The target was a DUF302 domain-containing protein from Pseudomonadota.

Target sequence: MKMVRVLFAGAVAILWAGAASADVVSAKAKGSYGEVKDSVVLAIQAKGFKIDYTAHIGNMLERTGKDVGSTKRVFGNAEALQFCSAVVSRKMMEDKASNIAYCPYVIALYTLPDDPKTVYVVYRRGLPDVDALLAGIVKEALQ

Starting minibinder sequence: SSEIEDMLDAVRIVVYERSGMGDDPQFIAFQQQQQQQGGARQAALQELFAKLTPEELLEFYKELLKLKREQA

Modelled complex:
């Protein structure tokens, strides 16, 4: 009885350790940052969403770098577009109130300082229906 | 700026105002610059593009970008 419990606990721990993977979906496009951003904003609007907030992440890192002792420039440009659906997001939260953690939806864009004509468009995976929605927006924006 | 760039700028203004980005300080600065430079042509382009659906604008914007890259 005791030896069987030890083996079972060990097997469970091994299975969980193998599940670490990246939760970020990344696509890239050639073009100026402004042009790719415009295409993403257009695709969000084409789904009937409005952008509730834009986080200016690149500016925040530049403004705060010396306060934390860093001089490395991480981005050329970087922003996160935050939007939600009154219908879809409401239904998710009615089903399970803790789904508030998935609203707003976020699509982020950035460039690296040495390659300003390659724009990365990224989002985190979360709920399957939200993941599919964000994937469709990015596909429509970049194709 | 070229005719293609004028159209790209007009699409951006129409889209950002509709998308909830009208209050973004960077967009407001861009819009003010366009009003000073663009005049009647910009207003006419914006009025024309405002009649398009978001899906039509997206496809048109992609075609404008393709044309711009072909001219470069």
């Amino acid at each position: 009885m005791k030896m069987v419990r030890v083996l079972f606990a060990g097997a469970v721990a091994i299975l969980w350790a193998g599940a670490a993977s990246a939760d970020v979906v990344s696509a890239k496009a050639k073009g100026s940052y402004g042009e790719v951003k415009d295409s993403v904003v257009l695709a969000i609007q084409a789904k009937g969403f409005k952008i509730d907030y834009t986080a200016h992440i690149g500016n925040m890192l530049e403004r705060t770098g010396k306060d934390v002792g860093s001089t490395k420039r991480v981005f050329g440009n970087a922003e996160a577009l935050q939007f939600c659906s009154a219908v879809v997001s409401r239904k998710m939260m009615e089903d399970k109130a803790s789904n508030i953690a998935y609203c707003p939806y976020v699509i982020a864009l950035y460039t690296l300082p040495d390659d300003p004509k390659t724009v990365y468009v990224v989002y985190r995976r979360g709920l399957p229906d939200v993941d599919a929605l964000l994937a469709g927006i990015v596909k429509e924006a970049l194709q | 700026s070229s005719e293609i760039e004028d159209m790209l700028d007009a699409v951006r203004i129409v889209v950002y105002e509709r998308s909830g980005m009208g209050d973004d300080p960077q967009f407001i600065a861009f819009q003010q610059q366009q009003q000073q430079q663009g005049g009647a042509r910009q207003a006419a382009l914006q009025e024309l593009f405002a009649k398009l659906t978001p899906e039509e604008l997206l496809e048109f914007y992609k075609e404008l970008l393709k044309l711009k890259r072909e001219q470069a």

All structures and effects described here were computed, with each effect inferred by comparing predicted interfaces, and none was measured.

Variant 1, E59D, was predicted to be harmless, and the starting design remained the running best. In the binder's fourth helix, Glu59 lay near the like-charged Glu140 of the target. The shorter aspartate kept that pairing, which may explain the unchanged result.

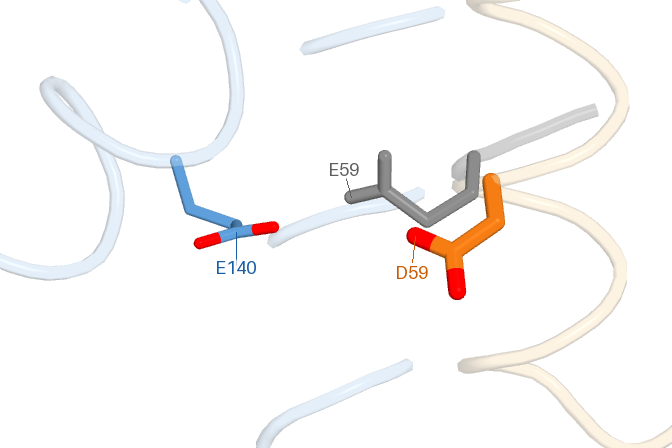
E59D beside target Glu140, with the old side chain in gray, the new one in orange and target residues in blue. Dashes in these pictures mark polar contacts in a single prediction; the text follows the consensus of the predictions, so the two can differ.

Variant 2, Y16N, lowered predicted affinity and was dropped. Tyr16, in the binder's first helix, had packed against target Lys37, Asp38 and Val41 and hydrogen-bonded to Asp38. With asparagine, the binder could not be placed reliably, perhaps because the small amide lacked the reach of the ring and its hydroxyl.

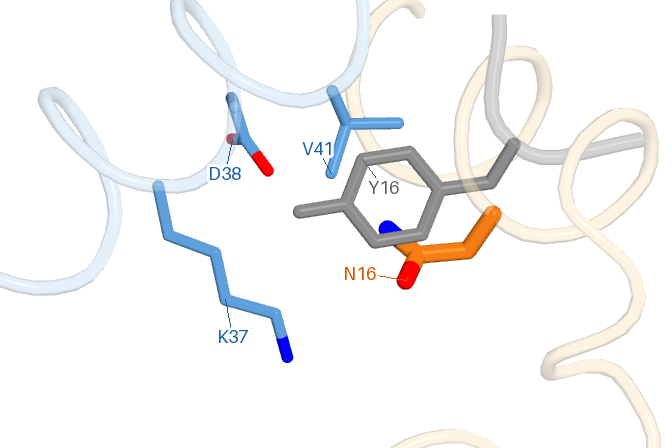
Y16N with target Lys37, Asp38 and Val41.

Variant 3 combined Y16L and E59R, and its predicted effect was negative. The binding mode became uncertain. Arginine could in principle have complemented target Glu140, but leucine could not donate tyrosine's hydrogen bond to target Asp38. The loss of Tyr16 was the likelier cause, given variant 2.

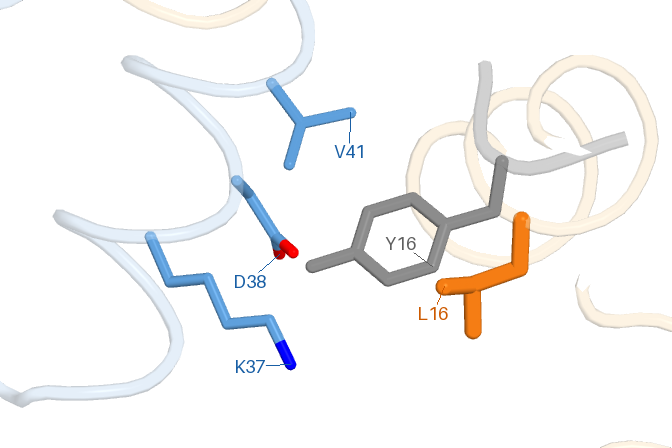
Y16L with target Lys37, Asp38 and Val41.

With E55K and L57A in variant 4, predicted affinity rose, and this became the running best. Both positions lay in the binder's fourth helix and only grazed the target before and after, 55 at Ala46 and 57 at Leu42. Elsewhere, binder Val15 lost contact with target Val41, binder Tyr16 with target Lys37, and binder Lys62 lost its salt bridge to target Glu140. The contacts did not explain the gain, although a more positive charge may have suited the acidic residues on this face.

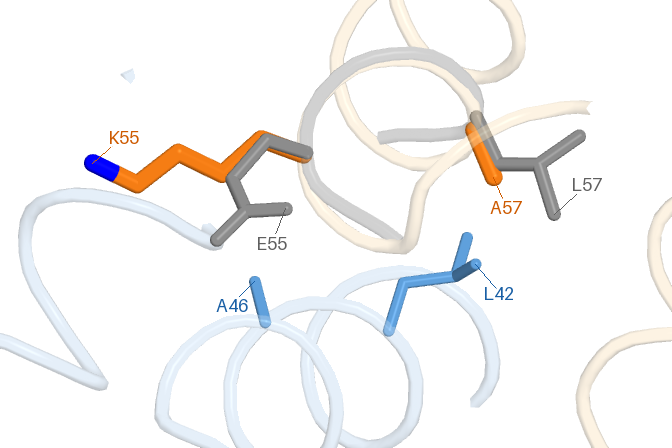
E55K and L57A with target Leu42 and Ala46, the old binder laid onto the new pose.

Variant 5, carrying E59H and K68H, was predicted to be harmful. His59 made no persistent contact, ending the like-charge pairing with target Glu140. Near the binder's C-terminus, however, the salt bridge from Lys68 to target Glu35 gave way to a glancing touch from the shorter, mostly neutral histidine. Binder Pro54 also left target Ala46. These losses may have outweighed any relief of repulsion.

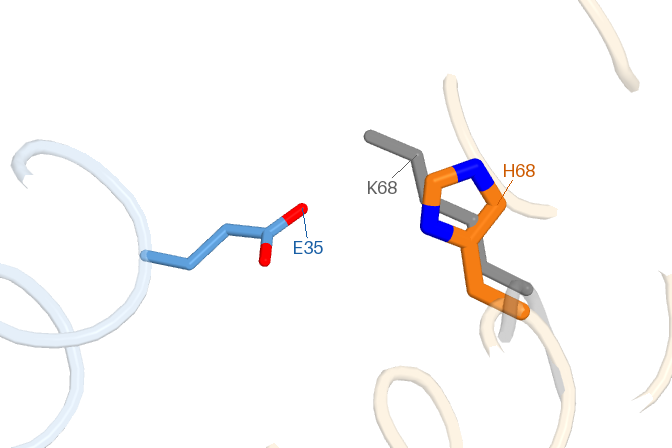
K68H with target Glu35.

In variant 6, P54S and K68Y made predicted affinity fall sharply. Pro54, at the start of the binder's fourth helix, had rested on target Gln45 and Ala46, whereas serine reached only Gln45. Tyr68 merely brushed target Glu35, and binder Leu58 lost target Ala43. Weakening both ends of the helix probably cost more than was recovered when binder Lys62 regained its salt bridge to target Glu140.

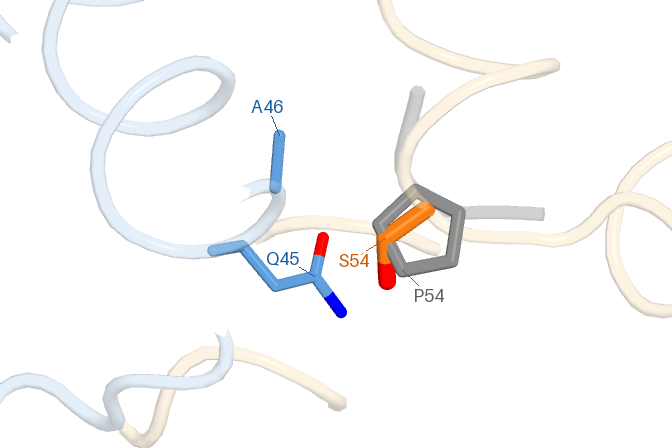
P54S with target Gln45 and Ala46.

Variant 7, K66R, had a neutral predicted effect and was not retained. Neither side chain at this position in the binder's fourth helix held a stable contact with the target, and the charge was conserved.

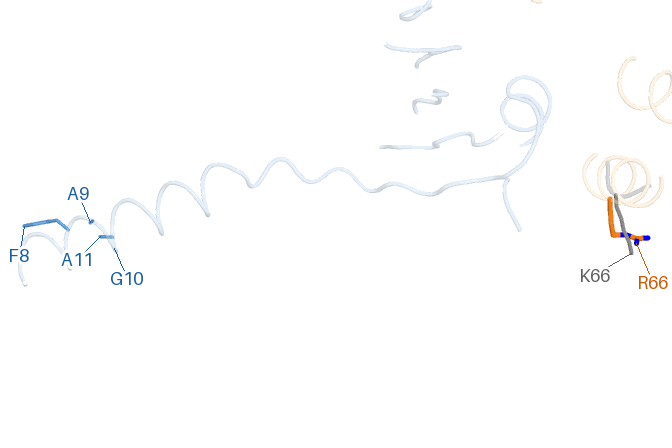
K66R with target Phe8, Ala9, Gly10 and Ala11.

Variant 8 introduced V15I, K62E and K68S and was predicted to be very harmful. Binder Val15 had packed on target Leu42, binder Lys62 had hydrogen-bonded to the backbone of target Glu140 and Gln143, and binder Lys68 had paired with target Glu35. No dependable pose remained. Removing both lysines and adding an acid near Glu140 was a plausible cause, though the bulkier isoleucine may also have contributed.

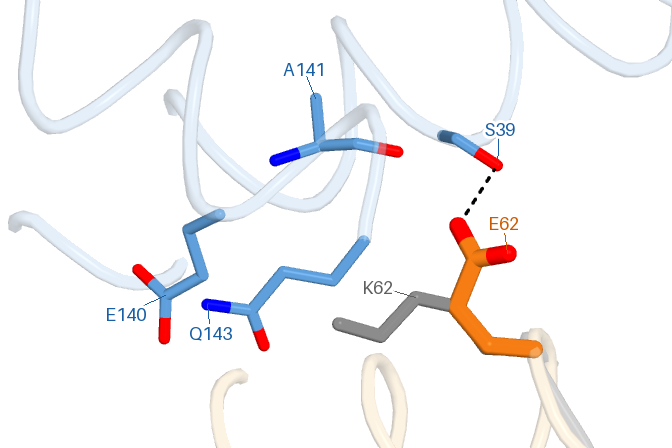
K62E with target Ser39, Glu140, Ala141 and Gln143.

Predicted affinity fell in variant 9, which contained K55R, L58R and L65Y. Binder Leu58 had packed against target Leu42, Ala43 and Glu140. Arginine kept Leu42 and hydrogen-bonded to the Glu140 backbone but lost Ala43, while binder Lys62 lost its own bond to that backbone. In the same helix, Arg55 made no lasting contact, Tyr65 lay on target Glu35 as leucine had, and Pro54 left target Ala46. Poorer nonpolar packing may have driven the decline.

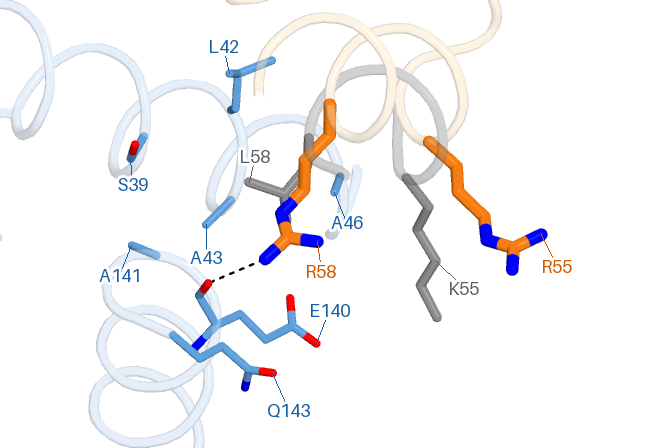
L58R and K55R with target Ser39, Leu42, Ala43, Ala46, Glu140, Ala141 and Gln143.

For variant 10, with Y61K, K66R and R69D, the predicted effect was negative. Binder Tyr61 had hydrogen-bonded to target Asp38 and packed on Asp38 and Leu42. Lysine still lay against Asp38 but bonded instead to target Ser39 and the Glu35 backbone, leaving Leu42. Binder Asp69 lost arginine's faint contacts, and Arg66 stayed disengaged. The backbone bonds from binder Arg18 and Ser19 to target Lys50 and Ile51 also vanished, suggesting a shift that the new contacts did not offset.

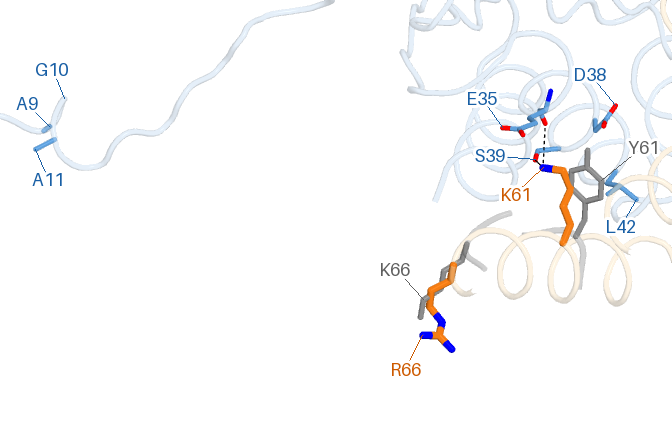
Y61K and K66R with target Ala9, Gly10, Ala11, Glu35, Asp38, Ser39 and Leu42.

Variant 11 brought together Y16N, M21H and L58Y, and predicted affinity dropped steeply, leaving the pose unresolved. Besides repeating the unfavorable Y16N, it replaced binder Met21, a loop residue packed on target Val41 and Ile51, with a polar ring. It also put a larger side chain where binder Leu58 had met target Leu42 and Ala43. Each could have disturbed the packing.

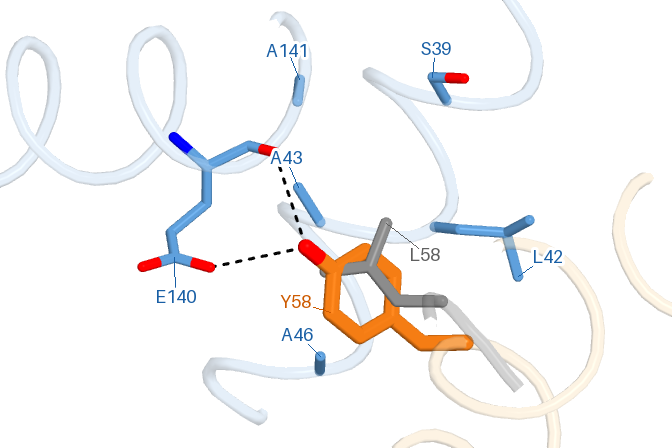
L58Y with target Ser39, Leu42, Ala43, Ala46, Glu140 and Ala141.

Variant 12, K66H, left predicted affinity essentially unchanged, and variant 4 remained the running best. Like lysine and arginine, histidine formed no persistent contact, suggesting that binder position 66 contributed little.

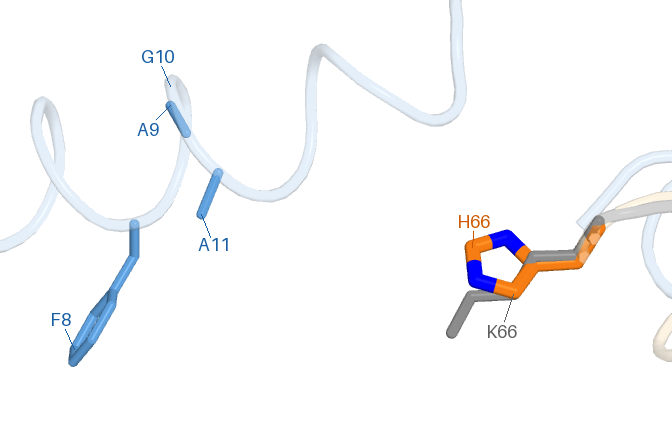
K66H with target Phe8, Ala9, Gly10 and Ala11.

The mutations R12E, L58E and Y61H in variant 13 had a strongly negative predicted effect. Arg12, in the binder's first helix, had formed a salt bridge with target Asp38, while binder Leu58 and Tyr61 had both packed on target Leu42. The variant could not be positioned with confidence. Placing one acid opposite Asp38 and another on a nonpolar patch was probably costly, as may have been shortening the ring at 61.

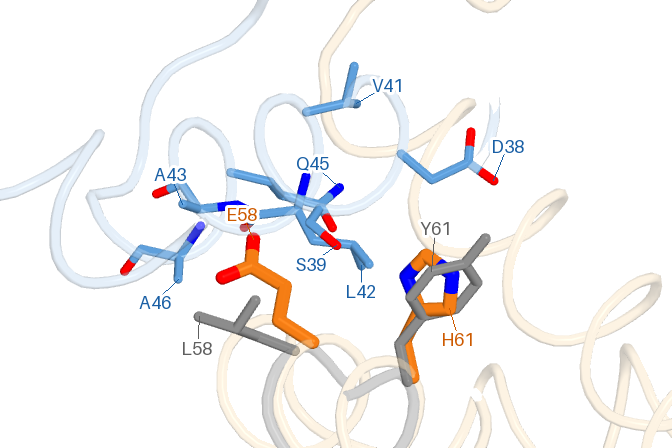
L58E and Y61H with target Asp38, Ser39, Val41, Leu42, Ala43, Gln45 and Ala46, the variant laid onto the earlier design's pose.

Variant 14, with Y16I, D24Y and K51M, was predicted to be severely harmful and yielded no reliable pose. Isoleucine could not replace the hydrogen bond from binder Tyr16 to target Asp38. Binder Asp24, in the loop, had hydrogen-bonded to target His56 while lying near the like-charged Glu79, and binder Lys51, in the third helix, had no regular partner. The result matched the earlier Tyr16 replacements, though D24Y may have added to it.

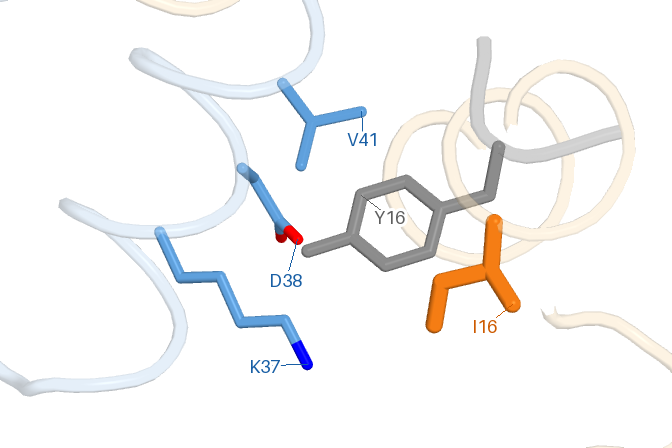
Y16I with target Lys37, Asp38 and Val41.

Variant 15, S19Q, was predicted to be helpful and became the running best, retaining E55K and L57A. At the end of the binder's first helix, Ser19 had packed on target Gln45 and made a backbone-to-backbone hydrogen bond with target Ile51. Glutamine packed on both, hydrogen-bonded to the backbone of target Phe49 and Ile51, and bonded through its own backbone to target Lys50. The longer amide apparently suited this loop's available backbone groups. Binder Val11, Asp24 and Pro25 gained contacts with target Leu42, Lys37 and His56, respectively. Binder Arg18 lost its bond to target Lys50, and binder Tyr16 lost its packing but stayed hydrogen-bonded to target Asp38.

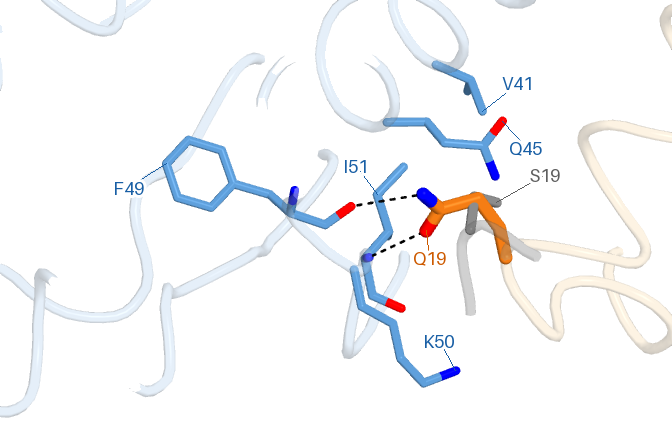
S19Q with target Val41, Gln45, Phe49, Lys50 and Ile51.

Variant 16 added I13V, R18S and K66Q, and predicted affinity rose, making it the running best. In the binder's first helix, Arg18 had packed on target Gln45, whereas serine hydrogen-bonded to it. Binder Gln19 also gained a hydrogen bond to Gln45 while losing its packing on target Ile51. Binder positions 13 and 66 had no stable contacts before or after, so R18S was the likeliest contributor, although it was not tested alone.

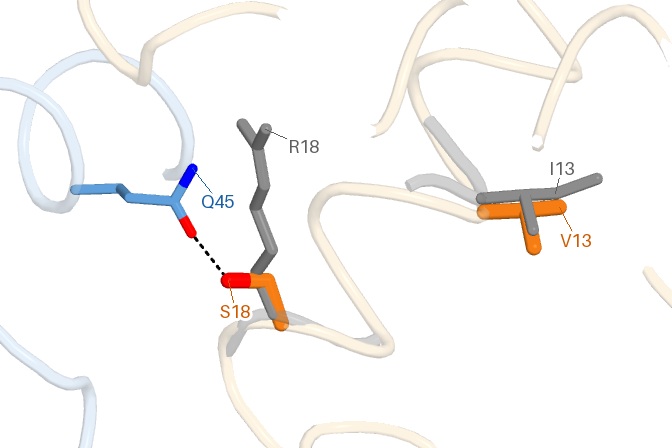
R18S and I13V with target Gln45.

In variant 17, V11L, K55I and L65K had a negative predicted effect. Binder Val11 had packed on target Leu42 and binder Leu65 on target Glu35, and neither replacement kept its contact, despite lysine's complementary charge. Binder Ile55 only skimmed target Ala46. Binder Tyr61 exchanged its hydrogen bond to target Asp38 for one to the Glu35 backbone. The lost packing and this rearrangement may together have loosened the fit.

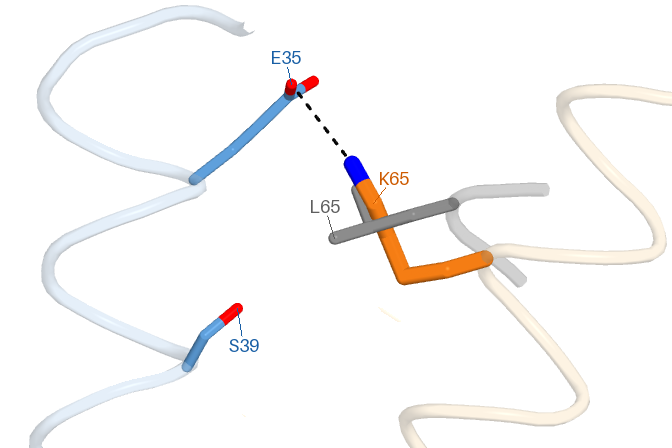
L65K with target Glu35 and Ser39.

Variant 18 paired R12E with Y16E and caused a large fall in predicted affinity. Binder Arg12 and Tyr16 had engaged target Asp38 through a salt bridge and a hydrogen bond. With glutamates in their place, no convincing pose emerged, presumably because attraction to Asp38 had turned into repulsion.

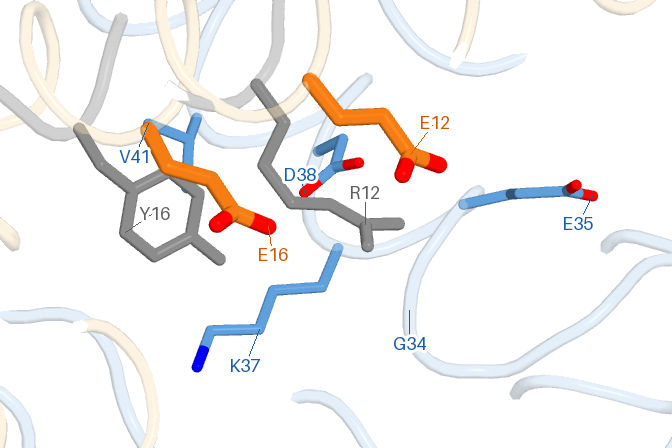
R12E and Y16E with target Gly34, Glu35, Lys37, Asp38 and Val41, the variant laid onto the earlier design's pose.

Variant 19, comprising P25D, Q26K and L58F, was predicted to be highly harmful. In the binder's second helix, Pro25 had packed on target His56, whereas aspartate bonded to target Asn59 but sat near the like-charged Glu79. Binder Lys26 lay on target Tyr33, losing glutamine's hydrogen bond to target Asn77. Binder Phe58 extended leucine's packing to target Ala46, Glu140 and Ala141. However, binder Val11 left target Leu42, and binder Gln19 and Lys62 lost their bonds to target Gln45 and Glu140. The larger ring may have displaced its neighbors, but its effect could not be separated from the others.

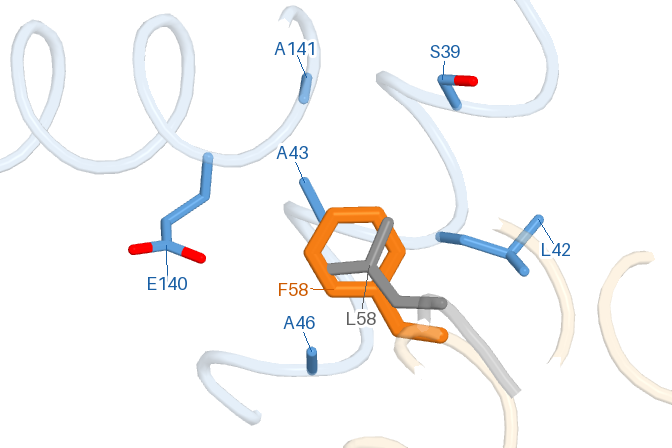
L58F with target Ser39, Leu42, Ala43, Ala46, Glu140 and Ala141.

The overall best was variant 16, carrying I13V, R18S, S19Q, E55K, L57A and K66Q. Its interface was modelled with confidence, and its predicted affinity was far above that of the starting design.

Final minibinder sequence: SSEIEDMLDAVRVVVYESQGMGDDPQFIAFQQQQQQQGGARQAALQELFAKLTPKEALEFYKELLQLKREQA

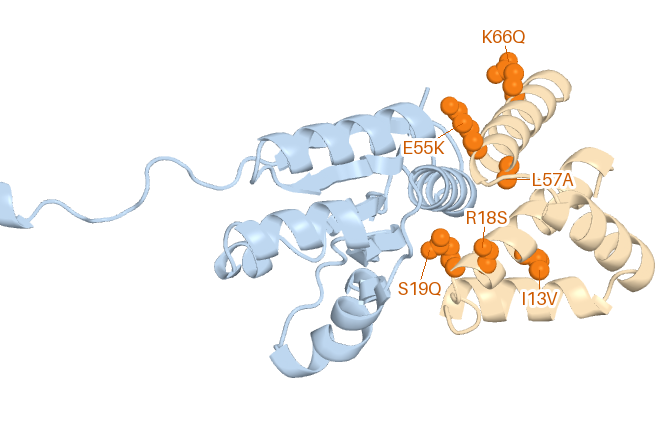
The final complex, with the target in pale blue, the binder in pale orange and side chains differing from the start as orange spheres.

Overall, the predictions favored a binder that met target Asp38 with a cation and long hydrogen-bond donors, supplied by Arg12, Tyr16 and Tyr61. They favored nonpolar cover for target Leu42 and Ala43, provided by binder Val11, Val15 and Leu58, with binder Met21 on target Val41 and Ile51 and binder Pro54 on target Ala46. Target Gln45 and the loop from Phe49 to Ile51 were best served by neutral polar side chains at binder positions 18 and 19, where Gln19 gave the only gain traced to a single mutation. At the edges, the preferred designs kept binder Lys62 near target Glu140 and binder Leu65 and Lys68 against target Glu35, while binder position 66 tolerated change.

The predictions disfavored replacing binder Tyr16. They also went against variants that put acids at binder positions 12 or 62, removed Lys68, or placed charged or aromatic residues at 58, although those mutations were only tested alongside others.